# Reshaping a minibinder's interface with Legionella VirK

The starting design is a helical, 90-residue minibinder that lays its third helix across several loops of VirK, a protein from Legionella. Every structure and outcome here is a computational prediction, with no experimental test behind it.

VirK sequence: MKKSIAFCMFVALNVQAAPLASYEQIVEAVHNGLGIRYVVDWDLCKTSVPEIPPEFSSSYTPDNVIISKKGMLASRGMTYTHEIRQAPGLGPVNQAYVYMLDNNNVLKVINRFLDPVTNIEKMKAVEATCVLGEGVKVFSIA

Starting binder: SEQERRLRELEELEKRMRIAAQMLDEEDREKYEKYLKRFKEILKEFEENIPKGDKSELQQLNMRMYFLQYEMKKIAKKHGVEGLVSSEDD

Folding the sequences together gives this model.
Amino acid sequence: MKKSIAFCMFVALNVQAAPLASYEQIVEAVHNGLGIRYVVDWDLCKTSVPEIPPEFSSSYTPDNVIISKKGMLASRGMTYTHEIRQAPGLGPVNQAYVYMLDNNNVLKVINRFLDPVTNIEKMKAVEATCVLGEGVKVFSIA
Amino acid sequence: SEQERRLRELEELEKRMRIAAQMLDEEDREKYEKYLKRFKEILKEFEENIPKGDKSELQQLNMRMYFLQYEMKKIAKKHGVEGLVSSEDD
Repeated sequence: MKKSIAFCMFVALNVQAAPLASYEQIVEAVHNGLGIRYVVDWDLCKTSVPEIPPEFSSSYTPDNVIISKKGMLASRGMTYTHEIRQAPGLGPVNQAYVYMLDNNNVLKVINRFLDPVTNIEKMKAVEATCVLGEGVKVFSIA
Repeated sequence: SEQERRLRELEELEKRMRIAAQMLDEEDREKYEKYLKRFKEILKEFEENIPKGDKSELQQLNMRMYFLQYEMKKIAKKHGVEGLVSSEDD
């Protein structure tokens, strides 16, 4: 006499995290101890150099977030870049950037291009303005 | 100076860009002329900024003109006149 073995199958539901919809939700997430990640489609942002189409998206997960009581959420970073695709021949730079999200759901990004040795600006900073939910999405991360 | 040499290269390029415009069909010429107008505006700003000596400003202006040239080259290529709007170091 053979014994039948019943199989229990659990179906794991994979739910993609929804982006945070507003400055207020982002501030709430940070106050609850969550990290955030910016995902920017630069082609959907207004830049100070409209003649140079970005043609890329990027993500940035800040190590630190500063929230002012005046309605600004800011993060700073710096990264070494050997060559910028949009600026061939410029050579290596330290990209010093600031992300500033205001309480009107507008992200402003300032990107400075510094010589890695001398810290002298090699090219005038590029500024971008992106609207939350249009050119930029923000996700909470645990 | 290096910046004055670049200015003369860009001025010669702009002259060839005007010649190439005459060889385009109406639709492509309309798009091309918008790029050319902007190129000329930035070229004027480049020239005005040479005596100010701000290399970072001149570098950005030069890159903006490079991308306008790139767009104009794509249109010129469709009409067989890409060589008119190309730089020496192509």

Along the binder's helix 3, Ser56, Glu57, Gln59 and Gln60 meet the VirK loop running from Glu121 to Ala125, while Met63 and Phe67 reach the VirK loop around Gln86. Target Glu51 sits among binder Arg64 and Leu68, also on helix 3, and Arg38 and Ile42 on helix 2.

Every change is made in the binder. Each variant is built from, and compared with, the best design so far, called the parent sequence.

## p.Ser56Asp

Ser56 touches VirK Glu121 and Met123, and its backbone hydrogen-bonds to that of target Lys124. Aspartate here is predicted to destabilize the complex greatly. The binder can no longer be placed reliably, perhaps because the larger, negative side chain crowds the loop and repels Glu121.

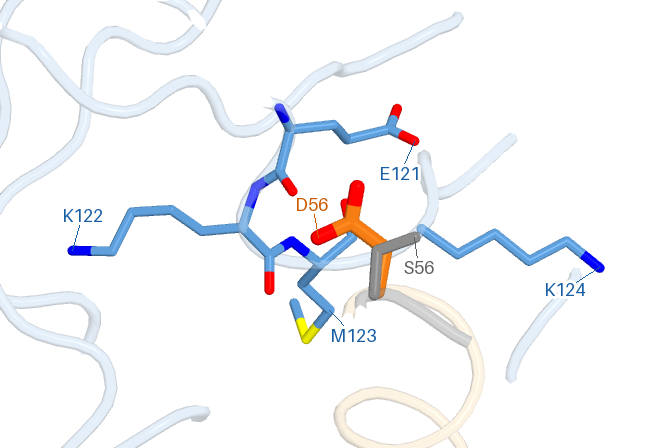
The p.Ser56Asp change overlaid on the parent pose, with the old side chain gray, the new one orange and VirK Glu121 to Lys124 blue. Dashes in these pictures mark polar contacts in a single prediction; a bond that most other predictions lack is treated as absent in the text.

## p.Arg64Trp/p.Phe67Val

Arg64 forms a salt bridge with VirK Glu51 and lies against its Val49 and Ile52, while Phe67 meets target Ile52, Pro53 and Gln86. Together, the changes are predicted to destabilize the complex severely. No dependable binding arrangement emerges. Losing the charge pair or shrinking the aromatic side chain could each be responsible.

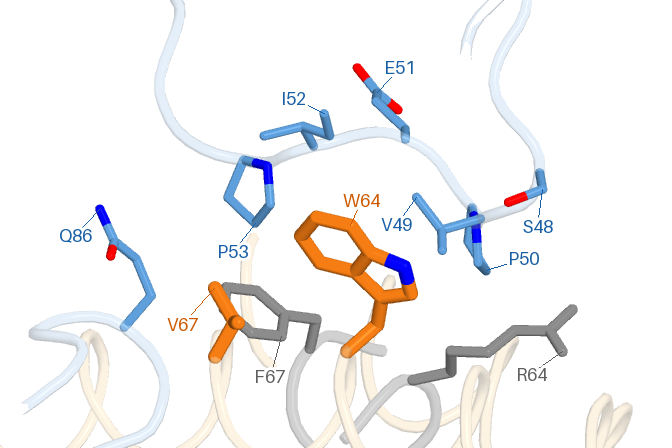
The p.Arg64Trp/p.Phe67Val changes beside VirK Ser48 to Pro53 and Gln86.

## p.Leu68Tyr

Leu68 rests against VirK Glu51. Tyrosine in its place is predicted to destabilize the complex. It keeps that contact and adds a hydrogen bond to Glu51, but its neighbors shift: Ile42 leaves target Glu51, Gln60 leaves target Met123, and Met63 trades target Pro88 for Met123. The new bond apparently does not repay the rearrangement.

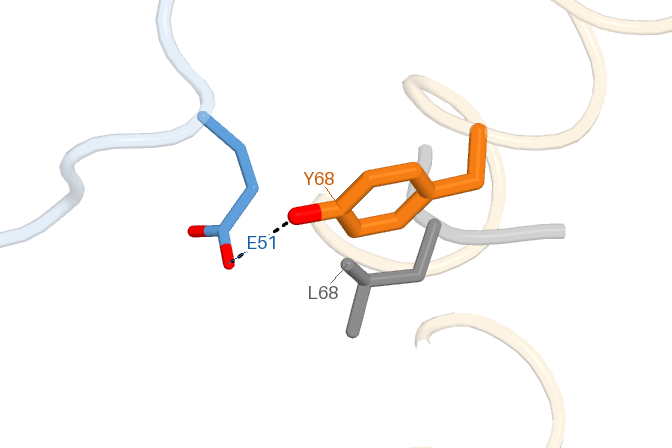
The p.Leu68Tyr change next to VirK Glu51.

## p.Ile42Ala/p.Ser56Asp

This variant trims Ile42, which touches VirK Glu51 from helix 2, and replaces Ser56 beside target Glu121 and Met123. A large destabilization of the complex is predicted, and the binder's position becomes uncertain. Since p.Ser56Asp does this alone, the result says little about alanine at 42.

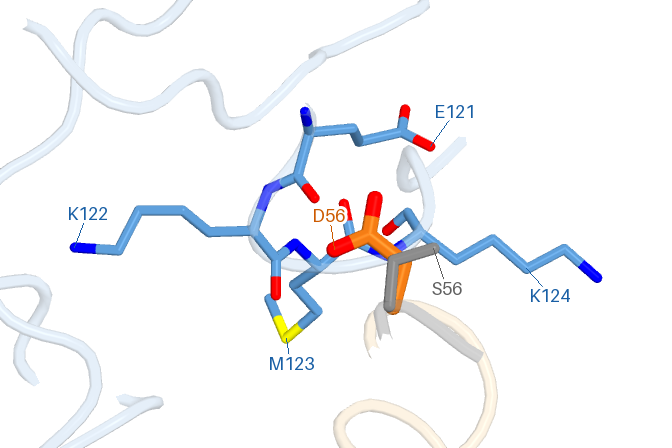
The p.Ser56Asp change from this pair, superimposed on the parent pose near VirK Glu121 to Lys124.

## p.Ile42Asp

Here Ile42 alone changes, exchanging its hydrocarbon contact with VirK Glu51 for a carboxylate. The swap is predicted to destabilize the complex strongly. There is no trustworthy structure to inspect, but repulsion between two neighboring acids is a plausible cause.

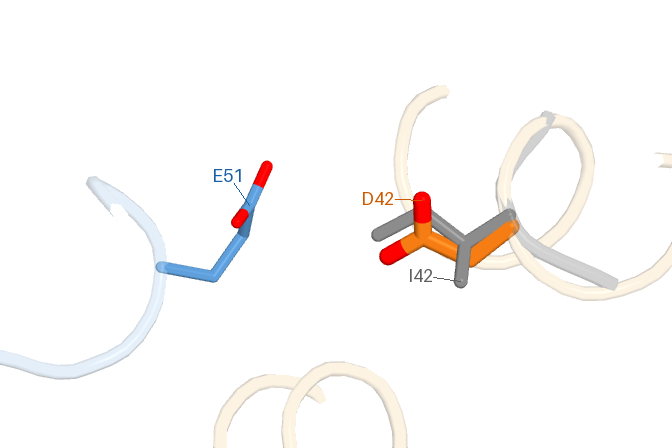
The p.Ile42Asp change and VirK Glu51, shown in the parent pose.

## p.Gln60Lys

Gln60 sits among VirK Val49, Met123 and Lys124 and hydrogen-bonds to the target backbone at Lys124 and Ala125. Lysine is predicted to destabilize the complex sharply, leaving the interface unresolved. Its long, charged side chain cannot accept hydrogen bonds and may be unwelcome so close to Lys124.

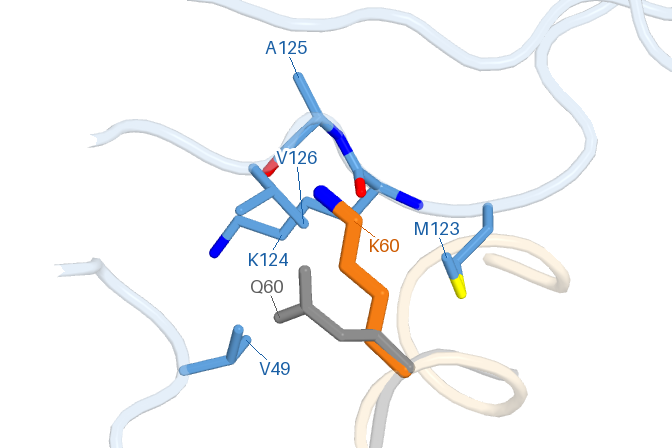
The p.Gln60Lys change mapped onto the parent pose, with VirK Val49 and Met123 to Val126.

## p.Arg64Tyr

Tyrosine replaces the arginine that pairs with VirK Glu51 and touches its Val49 and Ile52. The prediction is a heavily destabilized complex, with no clear placement for the binder. A ring could cover hydrophobic surface, but it probably cannot make up for the salt bridge.

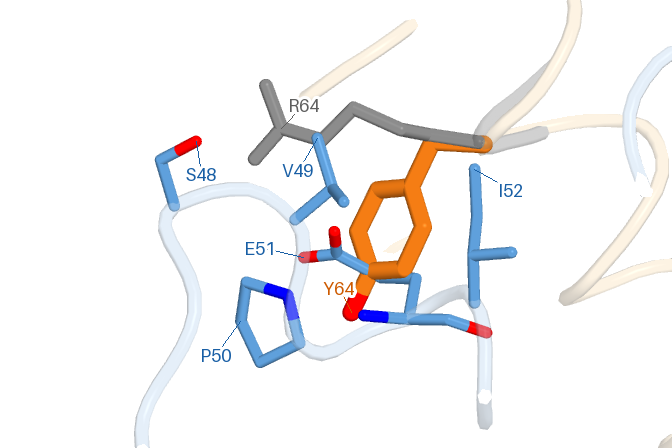
The p.Arg64Tyr change overlaid on the parent pose beside VirK Ser48 to Ile52.

## p.Ile42Glu/p.Gln59Lys

Ile42 borders VirK Glu51, and Gln59 on helix 3 leans on target Leu90 and Met123. Charging both positions is predicted to destabilize the complex greatly. The new contacts cannot be read with confidence. Either change could be at fault, since one sets an acid beside an acid and the other sets a charge against nonpolar side chains.

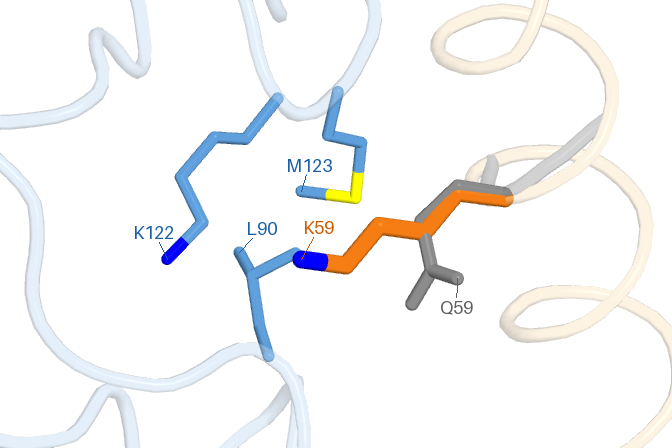
The p.Gln59Lys change from this pair in the parent pose, with VirK Leu90, Lys122 and Met123.

## p.Arg64Lys/p.Phe67Met

Arg64, a partner of VirK Glu51, becomes another positive residue, while Phe67, against target Ile52, Pro53 and Gln86, becomes another hydrophobic one. This pair is predicted to destabilize the complex severely, and the binder finds no convincing position. Shape may matter as well as chemical class at one or both sites.

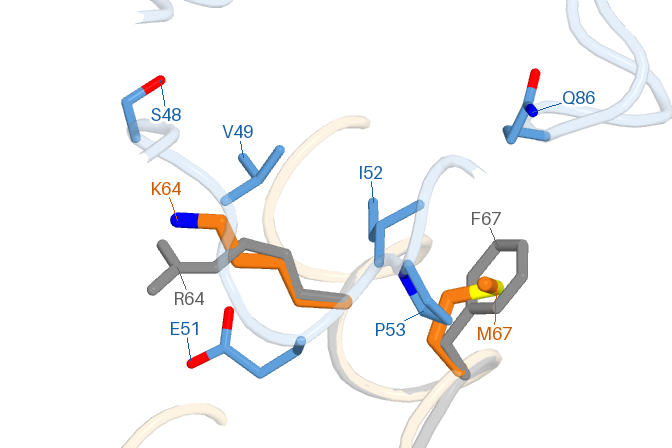
The p.Arg64Lys/p.Phe67Met changes superimposed on the parent pose near VirK Val49, Glu51, Ile52, Pro53 and Gln86.

## p.Arg64Asn

Arg64 reaches past VirK Val49 and Ile52 to pair with Glu51. With asparagine there, the complex is predicted to be strongly destabilized. Its geometry is left in doubt, plausibly because a short, neutral amide supplies neither the reach nor the charge.

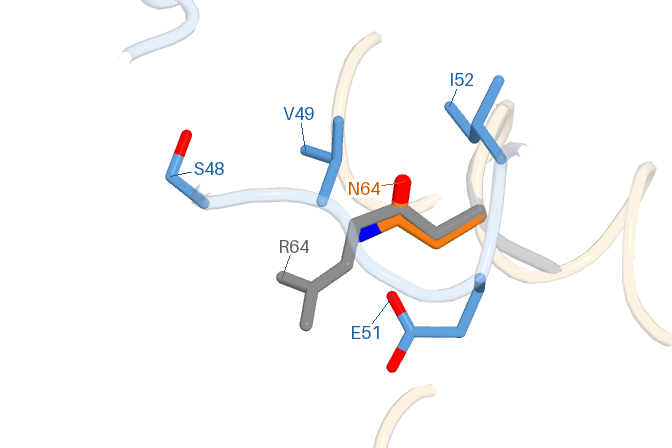
The p.Arg64Asn change in the parent pose, alongside VirK Ser48, Val49, Glu51 and Ile52.

## p.Ser56Ala/p.Gln59Met

Ser56 contacts VirK Glu121 and Met123, and Gln59 contacts target Leu90 and Met123. Making both nonpolar is predicted to stabilize the complex, and this variant becomes the parent sequence.

Both positions keep their partners, the backbone hydrogen bond to target Lys124 survives, and binder Phe67 gains contact with target Pro88. Methionine likely suits the greasy Leu90 and Met123 patch better than an amide does, while alanine stays small. Neither change is tried alone, so the credit cannot be divided.

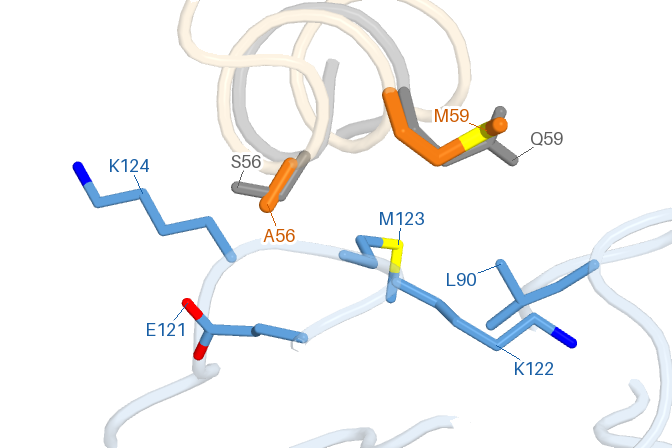
The p.Ser56Ala/p.Gln59Met changes with VirK Leu90 and Glu121 to Lys124.

## p.Gln60Ala

In the new parent sequence, alanine replaces the glutamine that hydrogen-bonds to the backbone of VirK Lys124 and Ala125. This is predicted to destabilize the complex by a wide margin. No reliable interface forms in the model, suggesting that a methyl group offers too little bulk and no polar anchor.

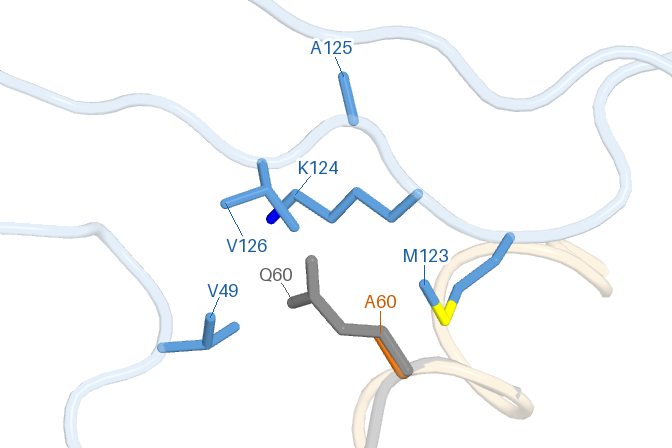
The p.Gln60Ala change overlaid on the parent pose, with VirK Val49 and Met123 to Val126.

## p.Arg38Lys/p.Ile42Lys

On helix 2, Arg38 makes a salt bridge with VirK Glu51, and Ile42 touches the same residue. Two lysines are predicted to destabilize the complex greatly, leaving the binding mode undefined. Simply adding positive charge around Glu51 seems insufficient, though the damage could come from either change.

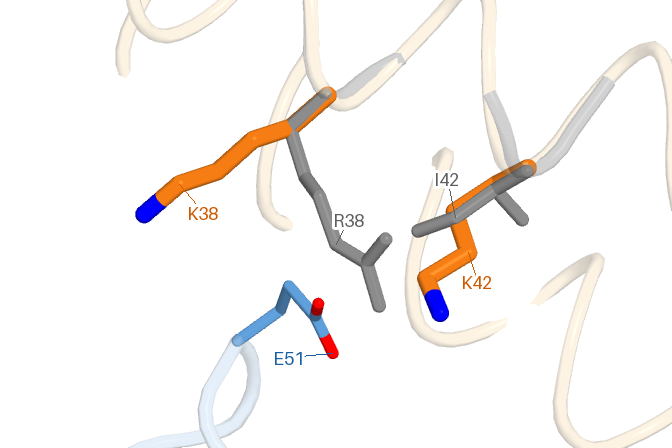
The p.Arg38Lys/p.Ile42Lys changes mapped onto the parent pose around VirK Glu51.

## p.Arg64Gln

Glutamine takes over from Arg64 beside VirK Val49, Glu51 and Ile52. Modelling predicts a much destabilized complex and cannot settle where the binder sits. Glutamine is longer than asparagine but still neutral, so the missing salt bridge is a likely contributor.

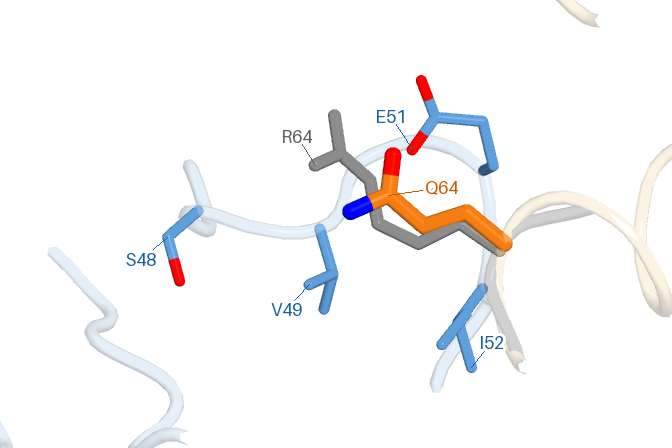
The p.Arg64Gln change superimposed on the parent pose near VirK Ser48, Val49, Glu51 and Ile52.

## p.Arg64Lys

This single change keeps a positive charge where Arg64 pairs with VirK Glu51. It is predicted to destabilize the complex severely, with no credible docking arrangement. Charge alone therefore seems inadequate. Arginine's reach and flat guanidinium group, which can donate paired hydrogen bonds to a carboxylate, may explain why none of these substitutes matches it.

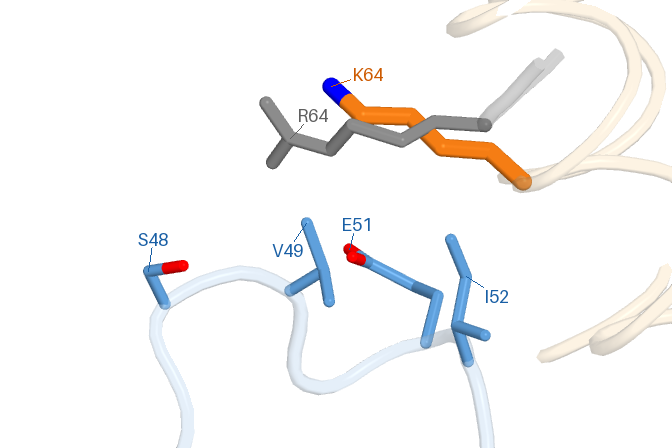
The p.Arg64Lys change with VirK Ser48, Val49, Glu51 and Ile52.

## p.Gln60His

Gln60 touches VirK Val49, Met123 and Lys124 and bonds to the target backbone. Histidine here is predicted to stabilize the complex, so it joins Ala56 and Met59 in the parent sequence.

His60 gives up the backbone bonds and the Met123 contact, but hydrogen-bonds to target Ser48 while staying against Val49 and Lys124. Binder Asn62 gains a hydrogen bond to the backbone of VirK Pro88, and Met63 reaches target Val49 and Gln86. Meanwhile, binder Ile42, Ala56 and Glu57 lose packing against target Glu51, Glu121 and Lys124, respectively. A compact polar ring may bridge the two loops in a way that tiny alanine and long, charged lysine cannot.

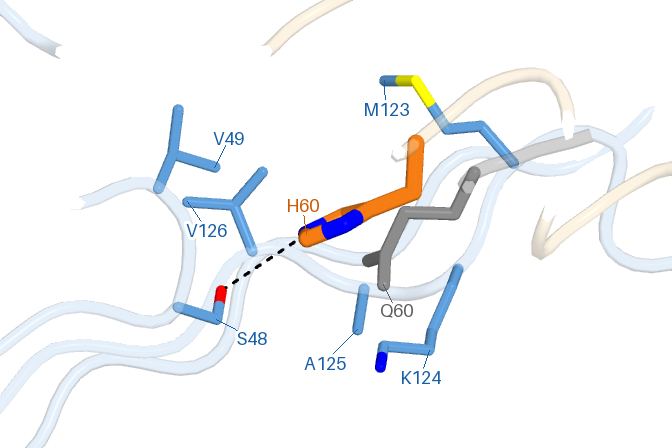
The p.Gln60His change among VirK Ser48, Val49 and Met123 to Val126.

## p.Ala56Ile

Ala56 lies against VirK Met123 and shares a backbone hydrogen bond with target Lys124. Isoleucine is predicted to destabilize the complex strongly, and the model loses any firm placement of the binder. With the two backbones so close, there is probably room for serine or alanine but not for isoleucine or aspartate.

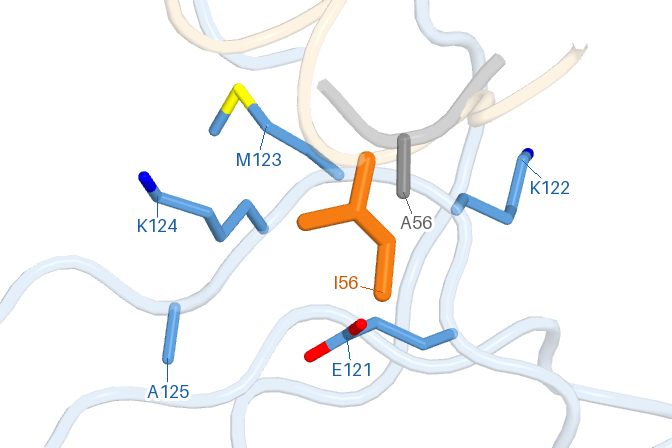
The p.Ala56Ile change in the parent pose, beside VirK Glu121 to Ala125.

## p.Tyr66Trp

In the parent sequence, Tyr66 on helix 3 rests against VirK Arg85, Gln86 and Pro88. Enlarging it to tryptophan is predicted to stabilize the complex, and the change is kept.

Trp66 retains those neighbors, reaches target Phe56 and hydrogen-bonds to the backbone of Arg85, although binder Asn62 loses its bond to Pro88. The indole likely helps by offering both a broader surface and a well-placed NH donor.

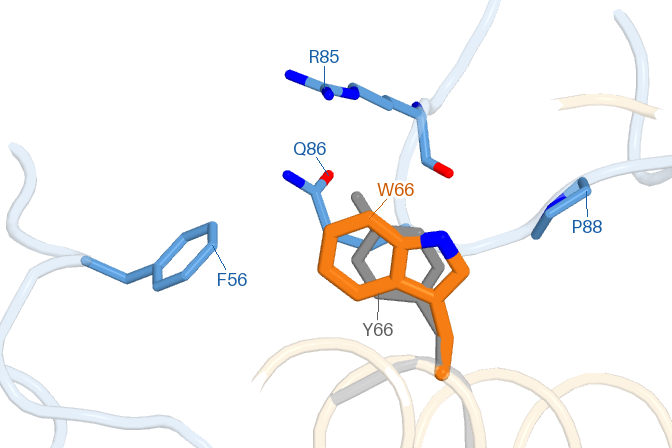
The p.Tyr66Trp change with VirK Phe56, Arg85, Gln86 and Pro88.

## The resulting design: p.Ser56Ala/p.Gln59Met/p.Gln60His/p.Tyr66Trp

The best design overall: SEQERRLRELEELEKRMRIAAQMLDEEDREKYEKYLKRFKEILKEFEENIPKGDKAELMHLNMRMWFLQYEMKKIAKKHGVEGLVSSEDD

Together, these changes are predicted to stabilize the complex greatly relative to the start, and the interface is modelled with confidence. In this final model, binder Ile42 touches VirK Glu51, and Glu57 forms a salt bridge with target Lys124. Farther along helix 3, Tyr70 covers VirK Pro53, Glu55 and Phe56. Binder Lys74 pairs with Glu55, although binder Glu71 brings a like charge close to that same acid.

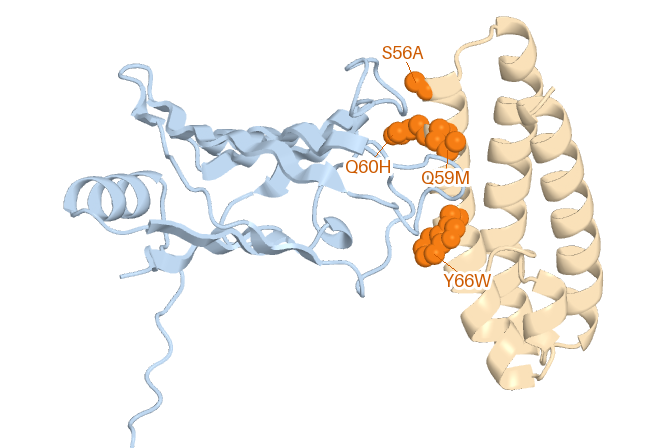
The whole final complex, with VirK pale blue, the binder pale orange and the side chains that differ from the start as orange spheres.

## What VirK wants from a binder

The predictions favor keeping the binder's cluster around target Glu51. Arginine at 64 has the strongest support, since even lysine falls far short. Aliphatic residues are preferred over aspartate at 42 and tyrosine at 68. Arg38 and Phe67 also look worth keeping, though each is changed only in combination.

Along helix 3, the models favor a very small residue at 56, where the backbones meet, together with methionine at 59 against VirK Leu90 and Met123. Position 60 suits a medium-sized hydrogen-bonding side chain, with histidine ahead of glutamine. At 66, tryptophan is favored, spanning target Phe56 and the loop from Arg85 to Pro88.

The predictions argue against bulk or negative charge at 56, alanine or lysine at 60, and an acid at 42 facing VirK Glu51. They also caution against giving up the arginine at 64, even for a side chain of the same charge.